The binder covers a long, mostly helical face of an ESAT-6-like protein from Mycobacteriaceae. Methionines and other nonpolar side chains run along this surface, with charged and polar residues scattered among them. The binder is a 93-residue minibinder that meets it with helix 3, helix 4 and the loop between them.

Target sequence: MATRFMTDPDAMRAMAGRFDVHAQTVEDEARRMWASSQNIAGAGWSGAASMRSLDTMGQMQTAFRNIVNMLHGVRDGLIRDANHYEQQEAASQQILSS

Starting binder sequence: DFDFKNLTKDELKKRIKYIADPDKLRKKAKKKGVDEEDIAALVKILEIIGDDLIEAIDLMPDISDDQKKKWIEILEGIREDILKIAYALAESQ

Modelled complex:
């Protein structure tokens, strides 16, 4: 008898959806932090802001993008796993009905 | 090196909790001079991801050695990128 207490493809898909929400949260925070930095940099638009500051803002945006991509990877993996377990469950059901 | 053959679900969860430790990240960001609101946001991001990975492990009847490795590497990568963001924030003041 398969142990099914800890599997639920729909629960796994719901969990994948939570990683979508997390990715959106990361994107929202990235926009907020960039807007805050833009306001400070705007005061120094005359070129007083260093090239380091502009390079640092670019590195920050890249880091946020990497985080979002990794979260989407977790989401996609959970959906694939849910589909796989659902397929295994269907195969087990066929055995029981034969 | 990492020994996937002997890593139980409980040990994997403990490893994830260690990587996602909010207190370590908070201390590092504060030492770099990051604003408290930004620290809270970065800590929250890491903590909720770690918590949901732990919950996801409980939804799986088994978890392959490759998947254990992938999730550890992803979480470590996320923490690394969060630290880069903290460093960037400290530099921009």
């Amino acid at each position: 008898m398969a142990t099914r207490f800890m599997t639920d493809p729909d629960a796994m898909r719901a969990m994948a959806g939570r990683f979508d929400v997390h990715a959106q949260t990361v994107e929202d925070e990235a926009r907020r932090m960039w807007a805050s930095s833009q306001n400070i940099a705007g005061a120094g638009w005359s070129g007083a802001a260093s090239m380091r500051s502009l390079d640092t803002m670019g590195q920050m945006q890249t880091a946020f993008r990497n985080i979002v991509n990794m979260l989407h990877g977790v989401r996609d993996g959970l959906i694939r796993d849910a589909n796989h377990y659902e397929q295994q469950e269907a195969a087990s059901q066929q055995i029981l009905s034969s | 090196d990492f020994d996937f053959k002997n890593l139980t679900k409980d040990e994997l969860k403990k490893r994830i909790k260690y990587i996602a430790d909010p207190d370590k990240l908070r201390k590092k960001a504060k030492k770099k001079g990051v604003d408290e609101e930004d620290i809270a946001a970065l800590v929250k991001i890491l903590e909720i991801i770690g918590d949901d990975l732990i919950e996801a492990i409980d939804l799986m009847p088994d978890i392959s050695d490759d998947q254990k490795k992938k999730w550890i590497e992803i979480l470590e990568g996320i923490r690394e990128d969060i630290l880069k963001i903290a460093y960037a924030l400290a530099e921009s003041q």

All structures and binding effects described here come from computation, and none has been measured. Each mutant is made from the running best, initially the starting binder, and compared with it.

## M60L

What is the predicted binding consequence of M60L?

Improvement. In the binder's loop, methionine only brushes target M6, T7, M12, D81 and Y85, whereas leucine settles against target M12 and D81. The shorter, branched side chain is still nonpolar but less flexible, which may help it sit snugly here. M60L joins the running best.

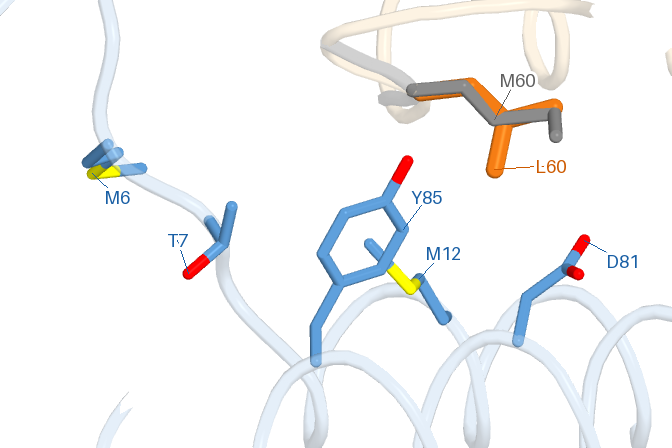
M60L is shown with the old side chain in gray, the new one in orange, and target M6, T7, M12, D81 and Y85 in blue. Each close-up shows one of several predicted models, with close polar atoms joined by dashes; only those that persist from model to model count as bonds in the text.

## P61I

Would P61I count as an affinity-maturing edit?

No, it is predicted to erode affinity. The loop proline rests on target T7 and Y85, while isoleucine lies against target R4 and M6 instead. Binder L59 gains a backbone hydrogen bond to target T7, but binder L60 comes away from target M12. Proline's ring probably holds the loop in a useful shape, and it stays.

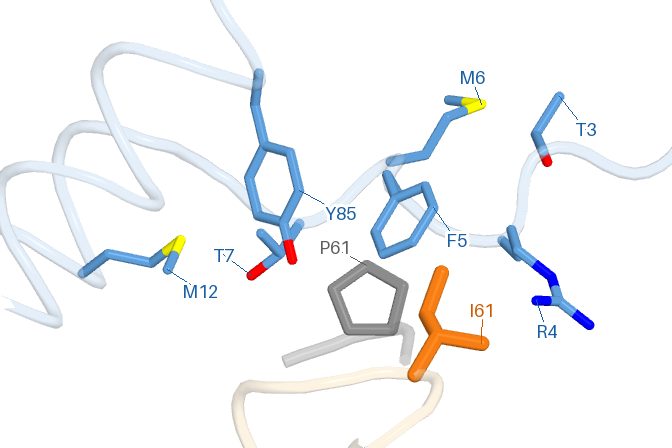
P61I is shown with target R4, M6, T7 and Y85 among the surrounding residues.

## E91K

How does the E91K mutant fare against the target compared with the running best?

It fares about equally in the prediction. On binder helix 4, glutamate leans on target R52 and hydrogen-bonds to target T56. Lysine merely grazes that threonine, and binder P61 loses contact with target T7. Since even a charge reversal is tolerated, the glutamate's contacts seem to contribute little. The edit is not kept.

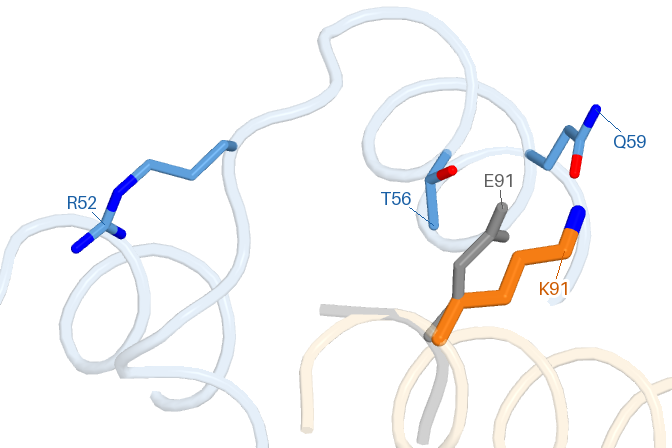
E91K is shown beside target R52, T56 and Q59.

## A88G

Does the A88G mutant gain or lose affinity?

It loses a great deal of predicted affinity. Alanine and glycine both make only faint contact with target T56 and M60, so the contacts do not explain the drop. Glycine favors helices much less than alanine does and may destabilize this part of binder helix 4. Alanine is retained.

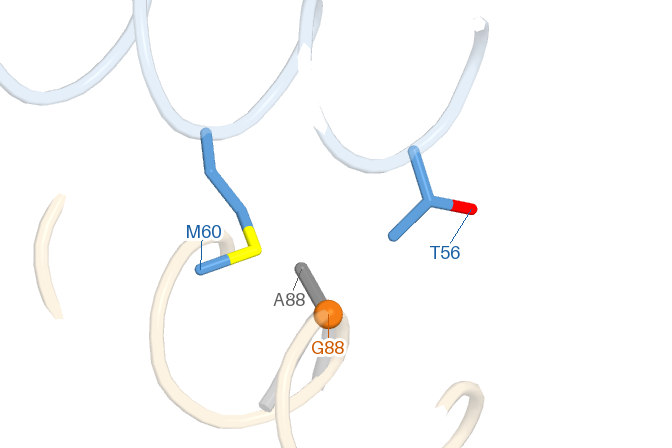
A88G is shown opposite target T56 and M60.

## A41Y

Any binding penalty from A41Y?

Yes, a penalty is predicted. Alanine on binder helix 3 fits against target E29, but the much larger tyrosine hardly engages it. The binder shifts, separating its D52, L59 and I85 from target M15, M12 and M60, respectively. The ring apparently cannot fit without disturbing distant contacts, and the edit is dropped.

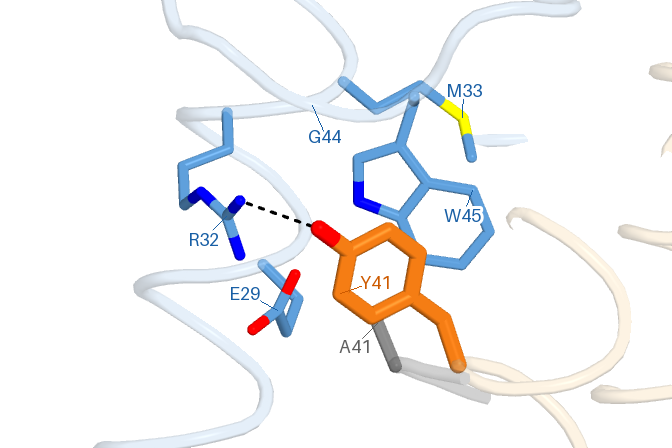
A41Y is shown with target E29, R32, M33, G44 and W45.

## I45V

In brief, what is the predicted binding consequence of I45V?

A steep decline. Isoleucine on binder helix 3 lies against target V26 and E29, while valine keeps just a light touch on target V26. Only one carbon is removed, which suggests that isoleucine's full reach is needed to close the space between the helices. Isoleucine stays.

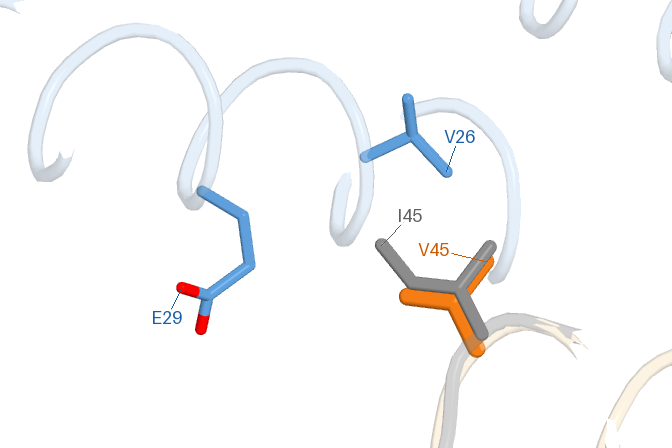
I45V is shown next to target V26 and E29.

## L59N

Would L59N be considered an affinity-maturing edit?

No, it severely erodes predicted affinity. Leucine on binder helix 3 nestles among target A11, M12 and M15. The mutant cannot be placed reliably on the target, so its contacts are unknown. A polar amide is probably a poor substitute for leucine on such an oily patch, and the edit is discarded.

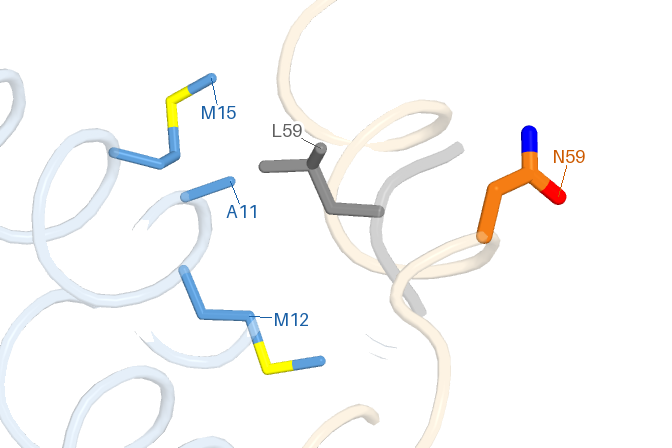
L59N is laid onto the earlier design's pose, beside target A11, M12 and M15.

## E91R

How does the E91R mutant compare with the running best?

It is expected to bind about equally well. Arginine gives up glutamate's contact with target R52 and its hydrogen bond to target T56, which it now only skims. This repeats the lysine result and suggests that charge matters little at this helix 4 position. The running best keeps glutamate.

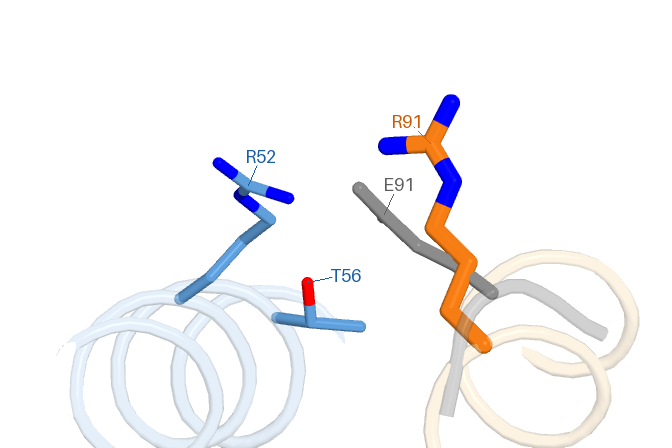
E91R is shown near target R52 and T56.

## Q67R

Does Q67R gain or lose affinity for the target?

It gains predicted affinity. Glutamine on binder helix 4 hydrogen-bonds to target D81, and arginine turns that link into a salt bridge. Pairing a positive charge with the carboxylate plausibly outweighs the contact lost between binder I74 and target M70. Q67R is carried forward alongside M60L.

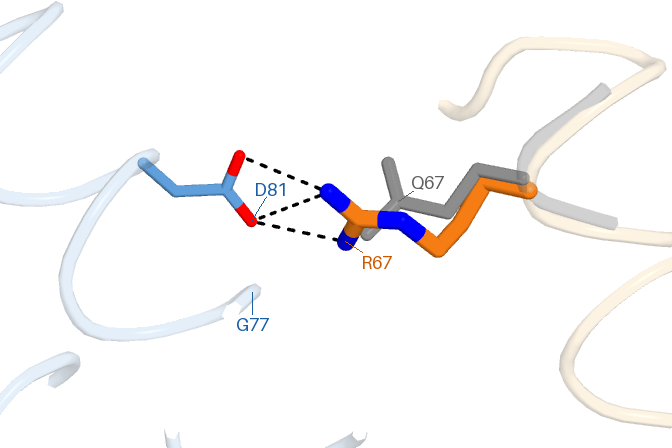
Q67R is shown with target G77 and D81.

## L60F

Is there any binding penalty from L60F?

None is predicted, and no bonus either. In the running best, the loop leucine rests on target D81, while phenylalanine spreads across target M12, L78 and D81. Binder R67 adds a hydrogen bond to the backbone of target G77, and binder K70 is no longer near the like-charged target R80. These changes look helpful, so they leave the flat result unexplained. Leucine remains.

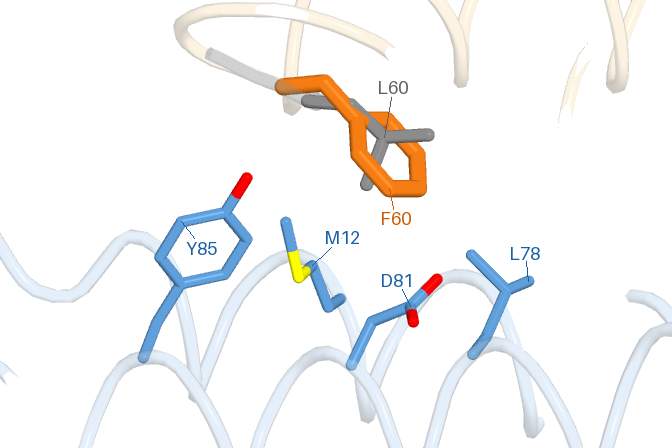
L60F is shown among target M12, L78, D81 and Y85.

## R67Y

What verdict describes the computed effect of R67Y on binding?

Decline. Tyrosine on binder helix 4 lies against target D81 and hydrogen-bonds to it, but arginine's salt bridge is gone. Binder L60 also loses contact with that aspartate. A neutral hydrogen bond seems to be worth less here than a charge pair, and arginine is kept.

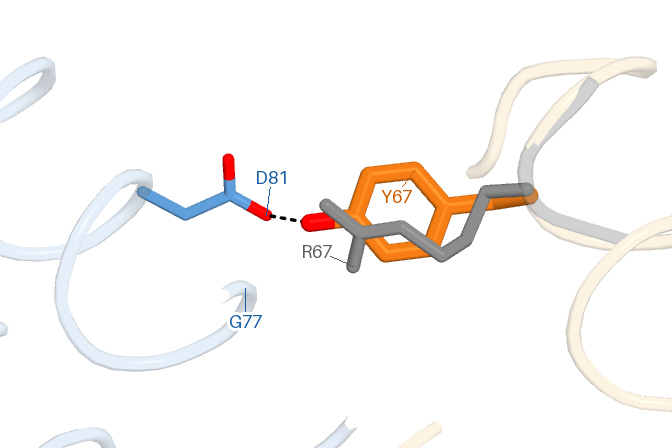
R67Y is shown beside target G77 and D81.

## P61L

Does P61L qualify as an affinity-maturing edit?

No, modelled affinity falls. The binder's loop trades proline's contacts with target T7 and Y85 for leucine's contact with target F5. Farther away, binder E37 and D38 lose their salt bridges to target R32. New hydrogen bonds from binder D35 and D38 to target S46, and contact between binder D38 and target W45, apparently do not compensate. Proline is again retained.

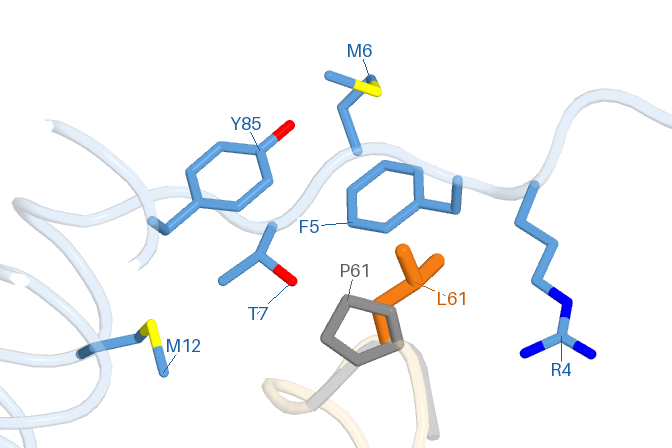
P61L is shown with target F5, T7, Y85 and neighboring residues.

## L42Q

How does the L42Q mutant fare against the target?

Worse than the running best, by prediction. Leucine on binder helix 3 presses on target M33, whereas glutamine sits loosely near target E29, M33 and F64. Nearby, the salt bridges from binder E37 and D38 to target R32 disappear. The largely nonpolar surroundings likely suit leucine better than an amide, and the edit is set aside.

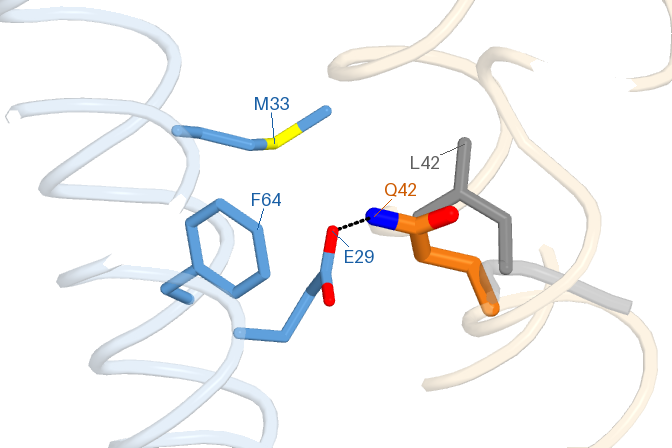
L42Q is shown among target E29, M33 and F64.

## L60H

Is affinity gained or lost with L60H?

It is lost, by a large predicted margin. The loop leucine rests on target D81, but histidine ends up against target M60, far along the surface, with the binder in a different arrangement. Methionine, leucine and phenylalanine all preserve the original arrangement, so histidine's polarity is a plausible cause. Leucine stays.

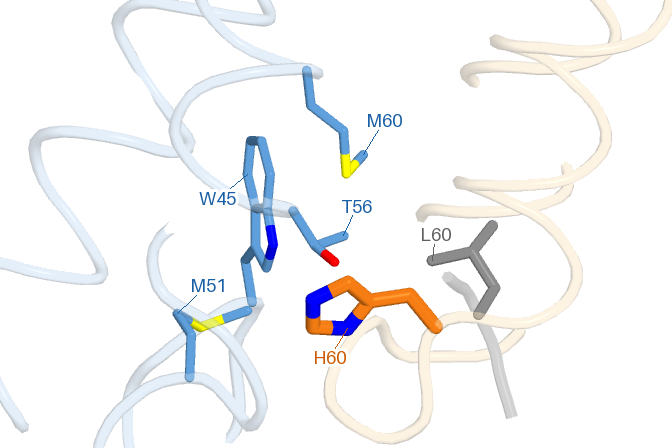
L60H is shown with the old binder laid onto the new pose, near target W45, M51, T56 and M60.

## I85E

Does I85E carry any binding penalty?

Yes, a heavy one is predicted. Isoleucine on binder helix 4 fits against target M60, A63 and F64, and glutamate holds on to only the methionine. Binder A56 and W71 also part from target M15 and L78, respectively. Burying a carboxylate in this nonpolar patch is probably costly, and the edit is rejected.

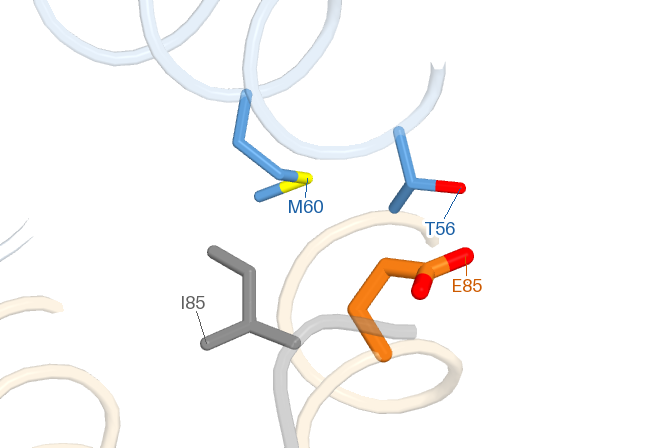
I85E is shown with the old binder laid onto the new pose, beside target T56 and M60.

## A56V

Put briefly, what is the modelled binding consequence of A56V?

A sharp decline. Alanine on binder helix 3 contacts target M15, and valine reaches target L78 as well. However, the binder shifts, and its E37, D38 and A41 lose their packing against target R32, M33 and E29, respectively. The branched side chain may act as a wedge, adding a local contact at the expense of the helix's other end. Alanine remains.

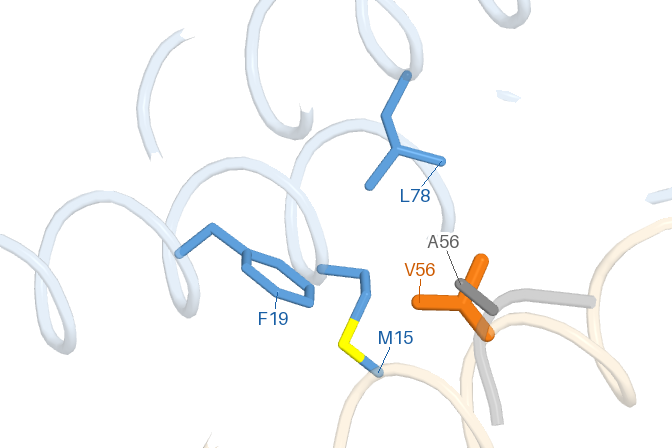
A56V is shown with target M15, F19 and L78.

## R67N

Would R67N be an affinity-maturing edit?

No, it is expected to erode affinity. Short, neutral asparagine on binder helix 4 scarcely reaches target D81, so the salt bridge is lost. Binder E37 and D38 also lose their salt bridges to target R32, while binder D35 and D38 find contacts around target W45 and S46. The result again points to a need for reach and positive charge, and arginine stays.

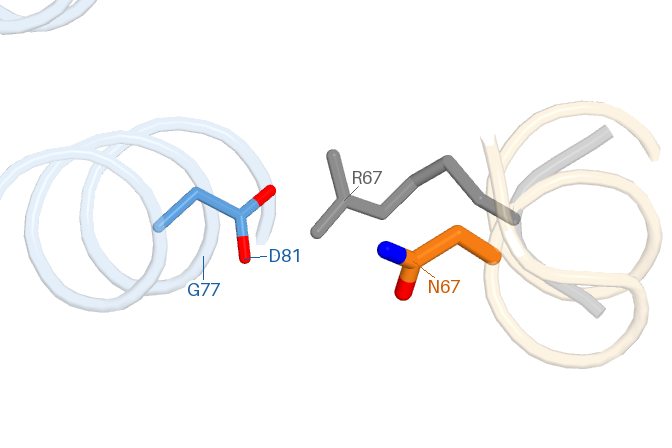
R67N is shown near target G77 and D81.

## S92L

How does the S92L mutant fare relative to the running best?

It fares better in predicted binding. Near the end of binder helix 4, serine only glances off target I40. Leucine lies across target S53, T56 and M57, and neighboring binder E91 now packs against target T56. The larger nonpolar side chain appears to extend the interface over surface that serine leaves unused. S92L enters the running best.

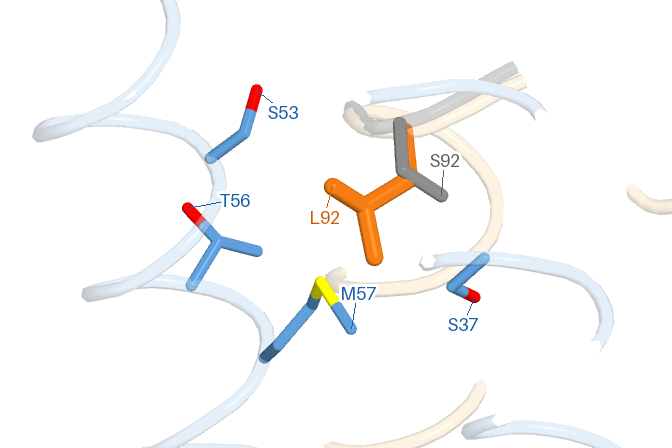
S92L is shown with target S37, S53, T56 and M57.

## I74M

Does the I74M mutant gain or lose affinity?

Neither; predicted affinity is conserved. Isoleucine on binder helix 4 contacts target V74, and methionine adds target M70. Meanwhile, binder W71 and I78 lose contact with target L78 and L71, respectively, so the gain and the losses may cancel. The edit is not carried forward.

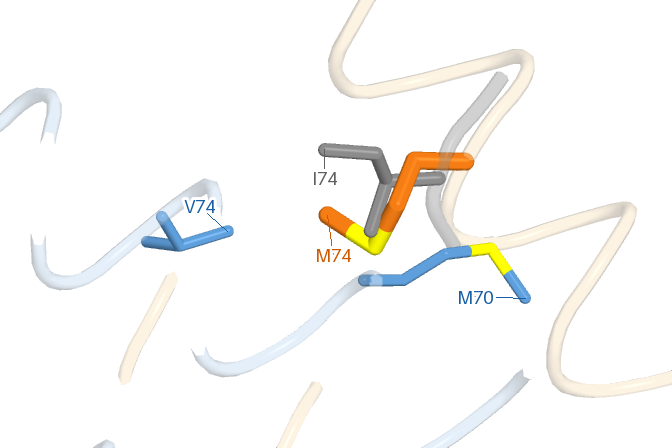
I74M is shown beside target M70 and V74.

## What does this target want from a binder?

The overall best design is M60L/Q67R/S92L. It is predicted to bind far better than the starting binder, and its interface is modelled with confidence.

Final binder sequence: DFDFKNLTKDELKKRIKYIADPDKLRKKAKKKGVDEEDIAALVKILEIIGDDLIEAIDLLPDISDDRKKKWIEILEGIREDILKIAYALAELQ

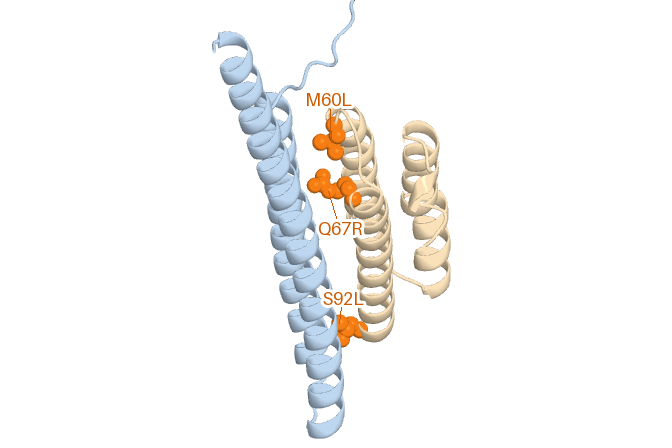
The whole final complex is shown with the target in pale blue, the binder in pale orange, and the side chains that differ from the start as orange spheres.

The predictions favor a closely fitted nonpolar strip: binder L42 on target M33, binder I45 on target V26, binder L59 on target A11, M12 and M15, and binder I85 on target M60, A63 and F64. Leucine at binder position 92 extends that strip to target M57. In the binder's loop, they favor leucine or phenylalanine at position 60, followed by proline. Opposite target D81, arginine at binder position 67 outperforms each neutral residue tried, whereas charge at binder position 91 makes little difference.

They disfavor polar or charged replacements at binder positions 42, 59, 60 and 85, as well as shortening binder I45. Alanine is preferred at binder positions 41 and 56, where the larger side chains tried shift the binder, and over glycine at position 88. An added contact is most promising when the rest of the interface stays in place.